Engineer: The target is a photolyase/cryptochrome alpha/beta domain-containing protein from Cyanophyceae: MPSLIWFNEDSLNPEHQMVKDYADAPKVYVFDAPYLQAQNIAKHRIQFIYEALLEIPSIQIYKGETVAVLLQLIKDLAISEVVTTETPNHMIKGWQNELQKSIDLVTYPEIFPVTDHSSPRRFSRYWRKHERSWLTV

The starting antibody Fv, with heavy (HC) and light (LC) chains each numbered sequentially, is: VH: EVQLVESGGGLVQPGGSLRLSCAASGFTISRSRMSWVRQAPGKGLEWVSVILTNGDTNYADSVKGRFTISRHNSKNTLYLQMNSLRAEDTAVYYCARLRPGDAVWGQGTTVTVSS VL: DIVMTQSPSFLSASVGDRVTITCRASQGIDDFFLAWYQQKPGKAPKLLIYAASSLQSGVPSRFSGSGSGTEFTLTISSLQPEDFATYYCQQNDDEGIITFGQGTKLEIK

The two are predicted to dock like this:
């Protein structure tokens, strides 16, 4: 029974229990650029997210409208359930609620990393080098 | 092994009430959308209700307002509370976990609504 | 709600025949959530085809599915004695509502 792990911005931990429990599942994150722009998400936050994603082995990063991208991935990969984490973010909760009408959505308790700080200086250099490729989708 | 076992069916008079149970094993019931599906004697399958993983519910128009789907997570059990029963509710009731490529059905429990 | 209409409602056929059953949706549906079931008397339904055309594990290759949008077809390429049963199409919509076709009873000629 194929599963898909969907990371959200509040749970970018490569050591999360869901990764251990679903070791063979593809790991996915969606950069929802229109959402990020509409919410005025600071460039430093986007840089932090990208740096955290680089630490997740075999992460597959997509760009687009989150629910639409995930529904297409479900079809392309023949997924029967999506695995993700709880979040206090009401907009991500909204995506979770919409998605679970179409597919089983397994939600793990939110576990905040003890040390989830990334070096802004190091990530900032990488971001400047690759910023254009993220924003031109 | 994934299994679903229904219970609680029986004979009931019109206007009566009945509570069906579905015991799940081999998976955690709260991690799946769960459905009740019924089949009247000699008739086709009719979806009755679903409970989604977040707890939201939906119902067929024919049972809305009379039936309530629920679950008890620590007992790993799905329920269907049926009130204001009518003769047309007579059927075998299945609980089911219906996923693309992965469908699990119970053996069914029979509800007969008759004077 | 989306109405699923199967055709024919009854079908009489001989062992070895090619059988085609059609399911029509009242509006366009996502074929990934279209399934076909087989049901024998006194038994729960058995999944045959999911995602309109994907064969379920353990189901014989003589079963196949096709279609998209509003029209879907289940085909049995060479009917076997164990294939006499009732067949249902099923869809799952974007509100979590499930609808079955009325069924097609396949009987031995």
């Amino acid at each position: 029974m194929p599963s898909l792990i969907w990371f959200n911005e509040d749970s970018l931990n490569p050591e999360h229990q869901m990764v251990k429990d679903y070791a063979d599942a593809p790991k996915v994150y969606v950069f929802d650029a229109p959402y990020l722009q509409a919410q005025n998400i600071a460039k430093h936050r986007i840089q932090f997210i990208y740096e955290a994603l680089l630490e997740i082995p075999s992460i597959q990063i997509y760009k687009g409208e989150t629910v639409a991208v995930l529904l297409q991935l479900i079809k392309d990969l023949a997924i029967s359930e999506v695995v993700t984490t709880e979040t206090p973010n009401h907009m991500i909760k909204g995506w979770q609620n919409e998605l679970q009408k179409s597919i089983d959505l397994v939600t793990y308790p939110e576990i905040f990393p003890v040390t989830d700080h990334s070096s802004p200086r190091r990530f900032s250099r990488y971001w400047r080098k690759h910023e254009r490729s993220w924003l031109t989708v | 092994e994934v299994q679903l076992v229904e219970s609680g069916g029986g004979l009931v008079q019109p206007g009566g009430s009945l509570r069906l149970s579905c015991a799940a094993s081999g998976f955690t019931i709260s991690r799946s959308r769960m459905s009740w599906v019924r089949q009247a004697p000699g008739k086709g399958l009719e979806w009755v209700s679903v409970i989604l993983t977040n707890g939201d519910t939906n119902y067929a128009d024919s049972v809305k307002g009379r039936f309530t789907i629920s679950r008890h997570n620590s007992k790993n059990t799905l329920y269907l509370q049926m009130n204001s029963l009518r003769a047309e509710d007579t059927a075998v009731y299945y609980c089911a976990r219906l996923r693309p490529g992965d469908a699990v059905w119970g053996q069914g429990t029979t509800v007969t609504v008759s004077s | 709600d989306i109405v699923m209409t199967q055709s024919p409602s009854f079908l009489s056929a001989s062992v070895g025949d090619r059988v085609t059953i059609t399911c029509r949706a009242s509006q366009g549906i996502d074929d990934f959530f279209l399934a076909w079931y087989q049901q024998k008397p006194g038994k729960a339904p058995k999944l045959l085809i999911y995602a309109a055309s994907s064969l379920q594990s353990g189901v014989p290759s003589r079963f196949s599915g096709s279609g998209s949008g509003t029209e879907f077809t289940l085909t049995i390429s060479s009917l076997q004695p164990e294939d006499f049963a009732t067949y249902y199409c099923q869809q799952n919509d974007d509100e979590g509502i499930i609808t079955f076709g009325q069924g097609t009873k396949l009987e031995i000629k």

Analyst: All structures and binding outcomes here are computational estimates, and none has been measured.

Engineer: The first design changes D to G at LC position 94. Is predicted binding lower or higher?

Analyst: The aspartate, in CDR-L3, only grazes target K101 and S102. Predicted binding is essentially the same. Glycine grazes the same pair, so the acidic side chain probably contributes little. The starting design stays.

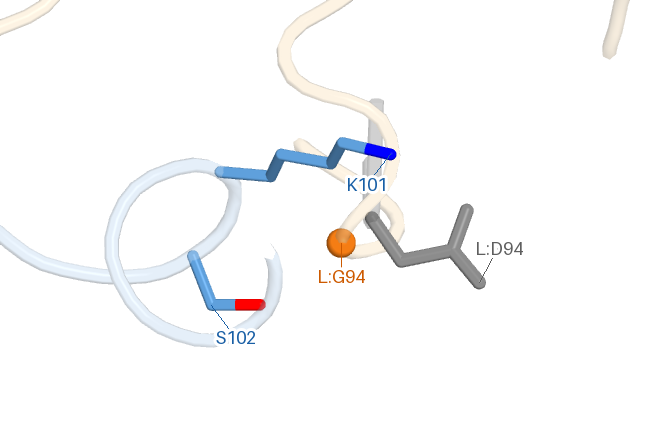
D to G at LC position 94 by target K101 and S102, with the old side chain gray, the new orange and target residues blue. Each close-up shows one of several predicted models, with close polar atoms joined by dashes; only those that persist from model to model count as bonds in the text.

Engineer: Could you check whether T to H at HC position 53, with D to Y at LC position 94, gives the target a stronger partner?

Analyst: HC T53, in CDR-H2, hydrogen-bonds to the backbone of target L105, while LC D94 is marginal. The prediction is a far weaker partner, with no reliable pose. Either ring might crowd the interface, but I can't separate their effects.

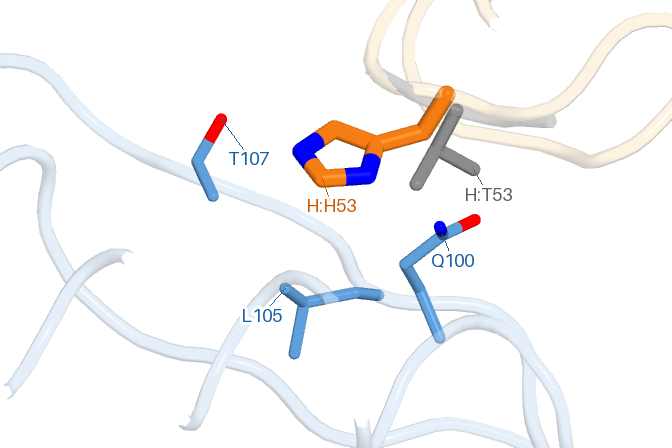
T to H at HC position 53, with target Q100, L105 and T107.

Engineer: Tell me what R to N at HC position 31 does to predicted affinity.

Analyst: This CDR-H1 arginine rests against target V106. The change raises predicted affinity and is kept. Asparagine holds that contact, HC T53 trades its bond to target L105 for one to Q100, HC N54 adds a backbone hydrogen bond to target Q100, and HC R99 packs against target E81. The shorter side chain may let neighboring loops settle better.

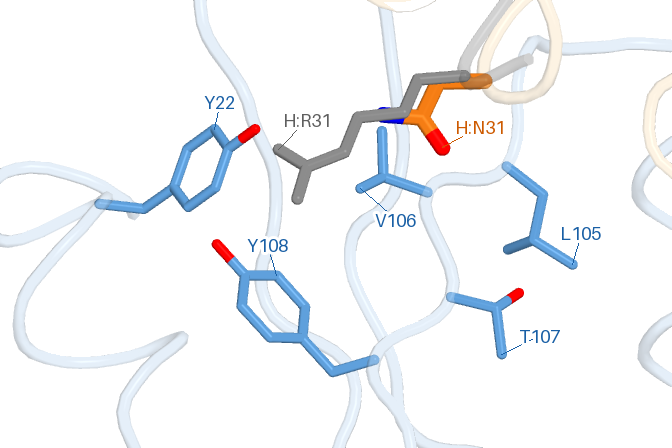
R to N at HC position 31, with target Y22 and L105 through Y108.

Engineer: Is predicted binding lower or higher after T to H at HC position 53, paired with D to W at LC position 94?

Analyst: HC T53 now makes two hydrogen bonds to target Q100, and LC D94 still skims target K101 and S102. Predicted binding is much lower than for the best design so far, and no dependable pose emerges. Histidine is common to both failed pairs, which makes it a suspect, but so is an aromatic at LC 94.

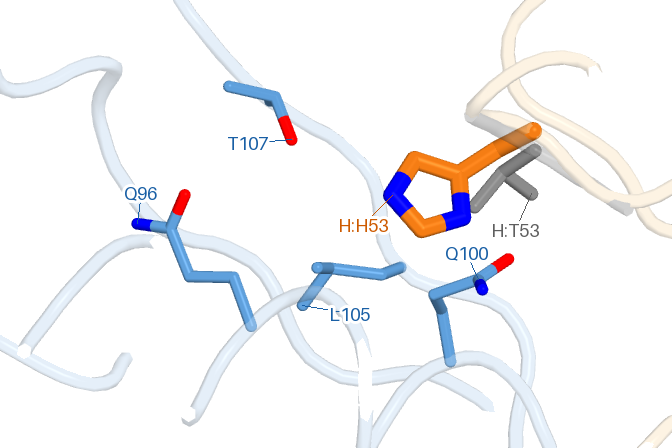
T to H at HC position 53, laid onto the earlier pose near target Q96, Q100, L105 and T107.

Engineer: Do F to Y at LC position 32 and D to K at LC position 94 make a stronger partner?

Analyst: LC F32, in CDR-L1, lies against target I74, K75 and A78, at the end of a helix, and LC D94 hardly engages. Yes, the partner is predicted to be stronger, and both changes carry forward. Tyrosine keeps the packing and adds a hydrogen bond to the backbone of target I79, while LC N92 gains one to the backbone of target K101. Lysine remains peripheral, so the new hydroxyl is the likelier cause, though it isn't tested alone.

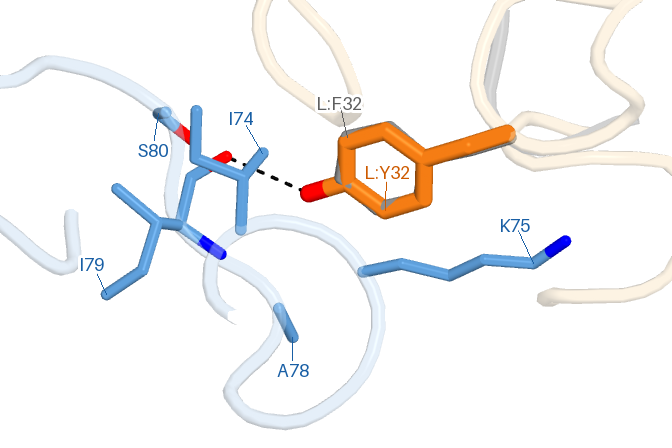
F to Y at LC position 32, with target I74, K75, A78, I79 and S80.

Engineer: What does E to W at LC position 95 do to expected affinity?

Analyst: That CDR-L3 glutamate forms a salt bridge with target K101. The change lowers expected affinity. Tryptophan only brushes the lysine, and its bulk apparently cannot replace the charge pairing.

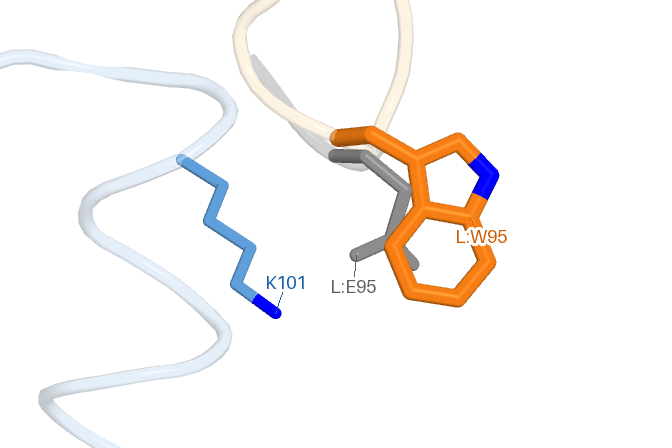
E to W at LC position 95, beside target K101.

Engineer: Is modelled binding lower or higher after F to W at LC position 33?

Analyst: The CDR-L1 phenylalanine sits against target S102. Modelled binding is far lower. Tryptophan still meets that serine, but the HC contacts rearrange. HC S32 loses its bond to target D104, and HC R33 leaves target I103 and switches its hydrogen bond from the backbone of K101 to that of Q100. The larger ring may displace the binder, despite some new packing against target D104.

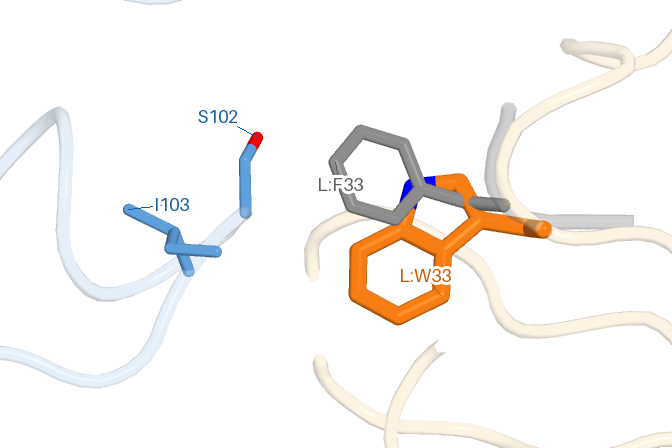
F to W at LC position 33, with target S102 and I103.

Engineer: Could you check whether G to Q at LC position 96 gives a stronger partner?

Analyst: In the best design so far, this glycine makes only glancing contact with target K101. No, the predicted partner is much weaker. Glutamine finds no lasting contact, and both the LC N92 hydrogen bond and the LC E95 salt bridge to target K101 disappear. Glycine probably permits a loop shape that positions those neighbors.

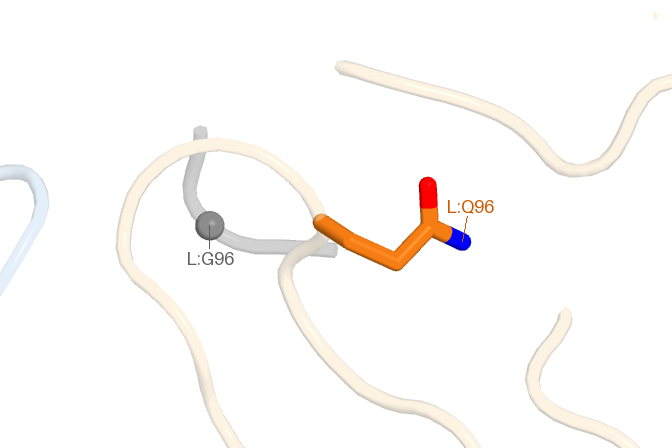
G to Q at LC position 96, with the old binder laid onto the new pose.

Engineer: Tell me what R to L at HC position 33, with G to L at LC position 96, does to predicted affinity.

Analyst: HC R33, in CDR-H1, bonds to the backbone of target K101, packs against I103, and holds D104 by a backbone hydrogen bond and a salt bridge. LC G96 skims target K101. The pair lowers predicted affinity sharply, leaving no trustworthy pose. Leucine lacks both arginine's polar reach and glycine's flexibility, so either change could be responsible.

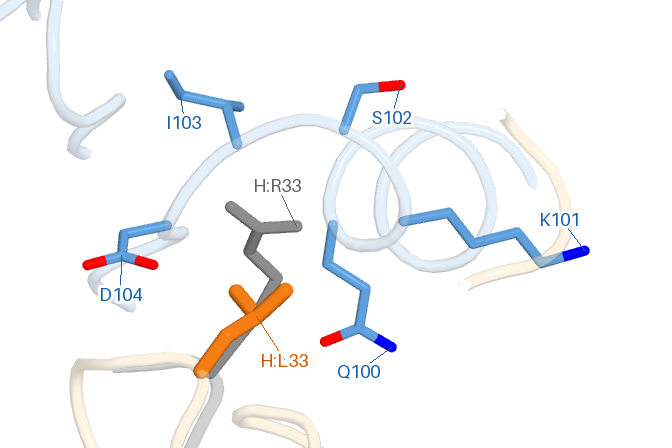
R to L at HC position 33, with target Q100 through D104.

Engineer: Is computed binding lower or higher after T to V at HC position 53 and R to D at HC position 99?

Analyst: HC T53 has a backbone hydrogen bond to target Q100. HC R99, in CDR-H3, lies against target M1, E81 and D104 and forms salt bridges with both acids. Computed binding is far lower, and the pose is uncertain. Aspartate would plausibly repel those acids, though the valine may also cost something.

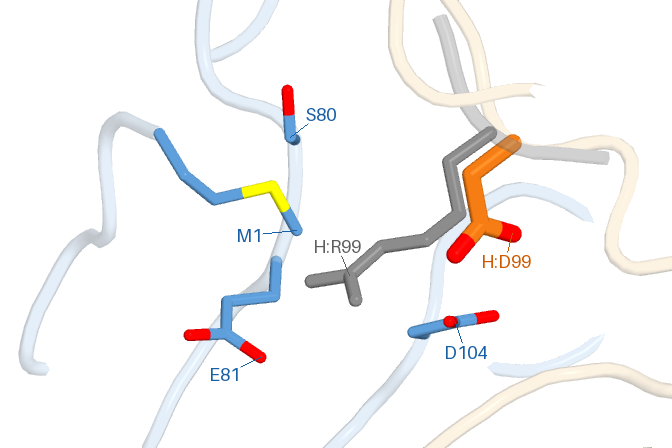
R to D at HC position 99, laid onto the earlier pose near target M1, S80, E81 and D104.

Engineer: Does N to A at HC position 31 give the target a stronger partner?

Analyst: The asparagine packs against target V106. No, a weaker one is predicted. Alanine scarcely reaches target D104 and V106, and HC R99 loses its packing against target E81. Since asparagine beats both arginine and alanine, intermediate size or its amide group may matter.

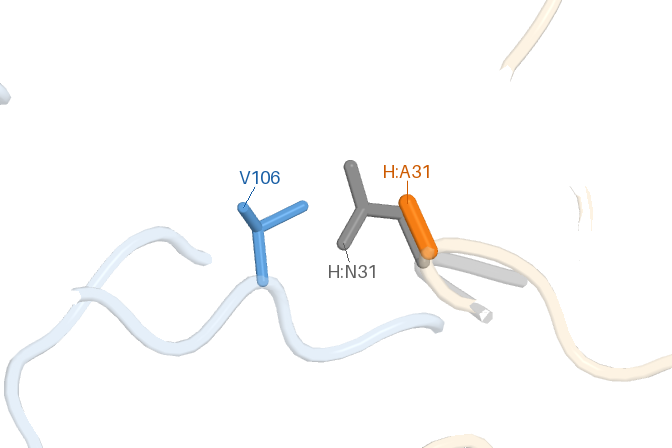
N to A at HC position 31, beside target V106.

Engineer: What does Y to I at LC position 32 do to expected affinity?

Analyst: The tyrosine covers target I74, K75 and A78 and bonds to the backbone of I79. The change lowers expected affinity. Isoleucine retains only target I74 and K75, and LC N92 loses its bond to target K101. This site seems to reward a ring's reach and a polar tip beyond simple hydrophobicity.

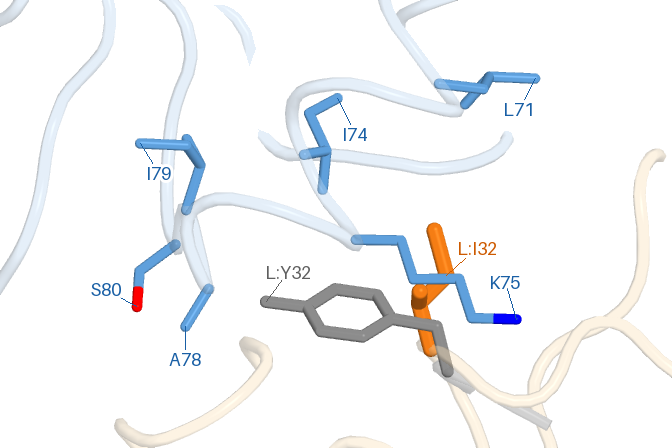
Y to I at LC position 32, with target L71, I74, K75 and A78 through S80.

Engineer: Is predicted binding lower or higher after R to I at HC position 33 and D to Q at LC position 30?

Analyst: HC R33 engages target K101, I103 and D104, and LC D30, in CDR-L1, pairs with the charge of target K75. Predicted binding is much lower. Isoleucine keeps only the packing against target I103 and the backbone bond to D104, while glutamine merely grazes target L71 and S102. HC R99 and P100 lose packing too. Two salt bridges go at once, so neither change can take the blame alone.

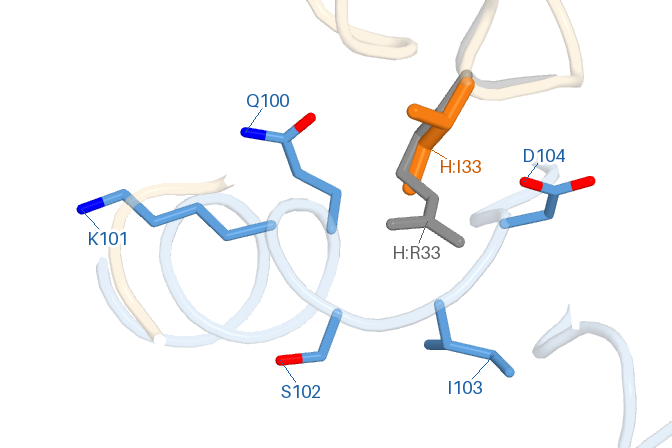
R to I at HC position 33, with target Q100 through D104.

Engineer: Could you check whether N to L at HC position 31, with T to G at HC position 53, makes a stronger partner?

Analyst: HC N31 touches target V106, and HC T53 has its backbone bond to target Q100. No, the prediction is a far weaker one. Leucine only brushes target L105 and T107, and glycine hardly meets target Q100. HC S32 loses its bond to target D104, and HC R33 loses its salt bridge there and its packing against target I103. The two positions may help seat the surrounding loops.

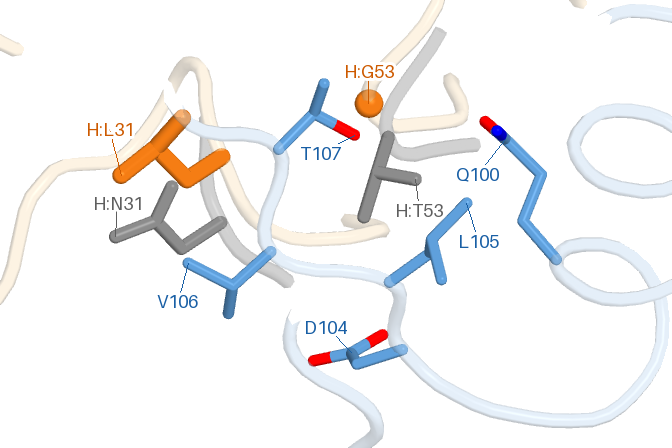
N to L at HC position 31 and T to G at HC position 53, with target Q100 and D104 through T107.

Engineer: Tell me what S to A at HC position 32, with R to W at HC position 97, does to predicted affinity.

Analyst: HC S32 hydrogen-bonds to target D104, which HC R97, in CDR-H3, scarcely reaches. The pair raises predicted affinity, and both changes are kept. Tryptophan now supplies the hydrogen bond, presumably through its ring NH, while alanine makes little contact. HC R33 loses its salt bridge but gains packing against target S102 and D104 and a bond to the backbone of Q100. HC R99 gives up packing against the two target acids. A better overall fit may outweigh those losses, but neither change is isolated.

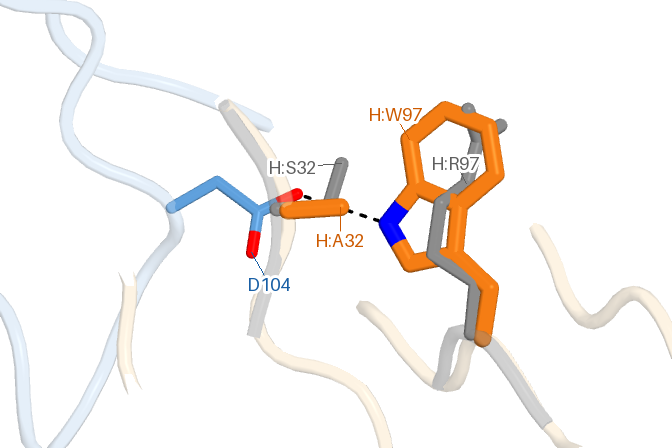
R to W at HC position 97 and S to A at HC position 32, beside target D104.

Engineer: Is modelled binding lower or higher after R to S at HC position 99?

Analyst: The arginine still rests on target M1 and forms salt bridges with E81 and D104. Modelled binding is far lower than for the best design so far. Serine only skims target M1, S80 and D104, and new contacts from HC W97 and LC N92 don't compensate. With no negative charge introduced, this suggests that arginine's own charge and reach matter.

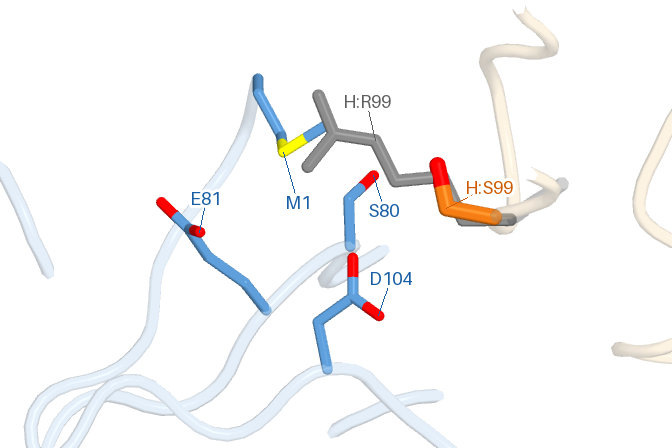
R to S at HC position 99, with target M1, S80, E81 and D104.

Engineer: Do L to F at HC position 52 and F to Y at LC position 33 give a stronger partner?

Analyst: HC L52, in CDR-H2, lies against target Q100 and K101, and LC F33 against target S102. No, an equivalent one is predicted, so neither is kept. Both new rings preserve that packing. HC P100 gains contact with target I103, while HC R33 and N54 each lose a hydrogen bond to target Q100, perhaps an even trade.

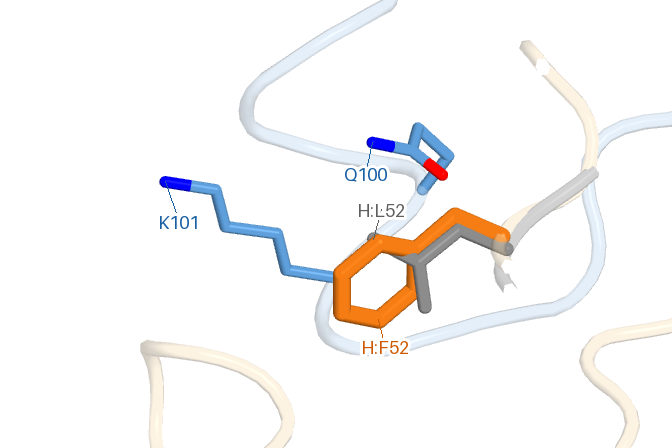
L to F at HC position 52, with target Q100 and K101.

Engineer: Which design is best overall?

Analyst: The one carrying HC N31, A32 and W97 with LC Y32 and K94. It is predicted to bind far better than the start, with a confidently modelled interface: VH: EVQLVESGGGLVQPGGSLRLSCAASGFTISNARMSWVRQAPGKGLEWVSVILTNGDTNYADSVKGRFTISRHNSKNTLYLQMNSLRAEDTAVYYCAWLRPGDAVWGQGTTVTVSS VL: DIVMTQSPSFLSASVGDRVTITCRASQGIDDYFLAWYQQKPGKAPKLLIYAASSLQSGVPSRFSGSGSGTEFTLTISSLQPEDFATYYCQQNDKEGIITFGQGTKLEIK

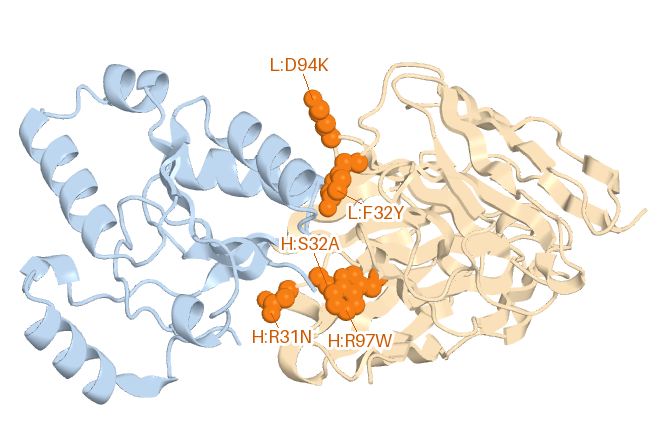
The final complex, with the target pale blue, the binder pale orange and side chains that differ from the start as orange spheres.

Engineer: What does this target want from a binder?

Analyst: The predictions favor hydrogen bonds and packing along target Q100 through V106, supported by complementary charges. The clearest requirements are arginine at HC 99 facing target E81 and D104, and an acid at LC 95 facing target K101. Arginine at HC 33, threonine at HC 53 and aspartate at LC 30, opposite target K75, also look worth keeping, though that evidence comes from paired changes.

They also favor asparagine at HC 31 against target V106, tyrosine at LC 32 across target I74 to I79, and HC W97 together with A32 beside target D104. They argue against removing the salt bridges of HC R99 or LC E95, enlarging LC F33 to tryptophan, and replacing LC G96, which appears to matter through loop shape despite making little contact itself.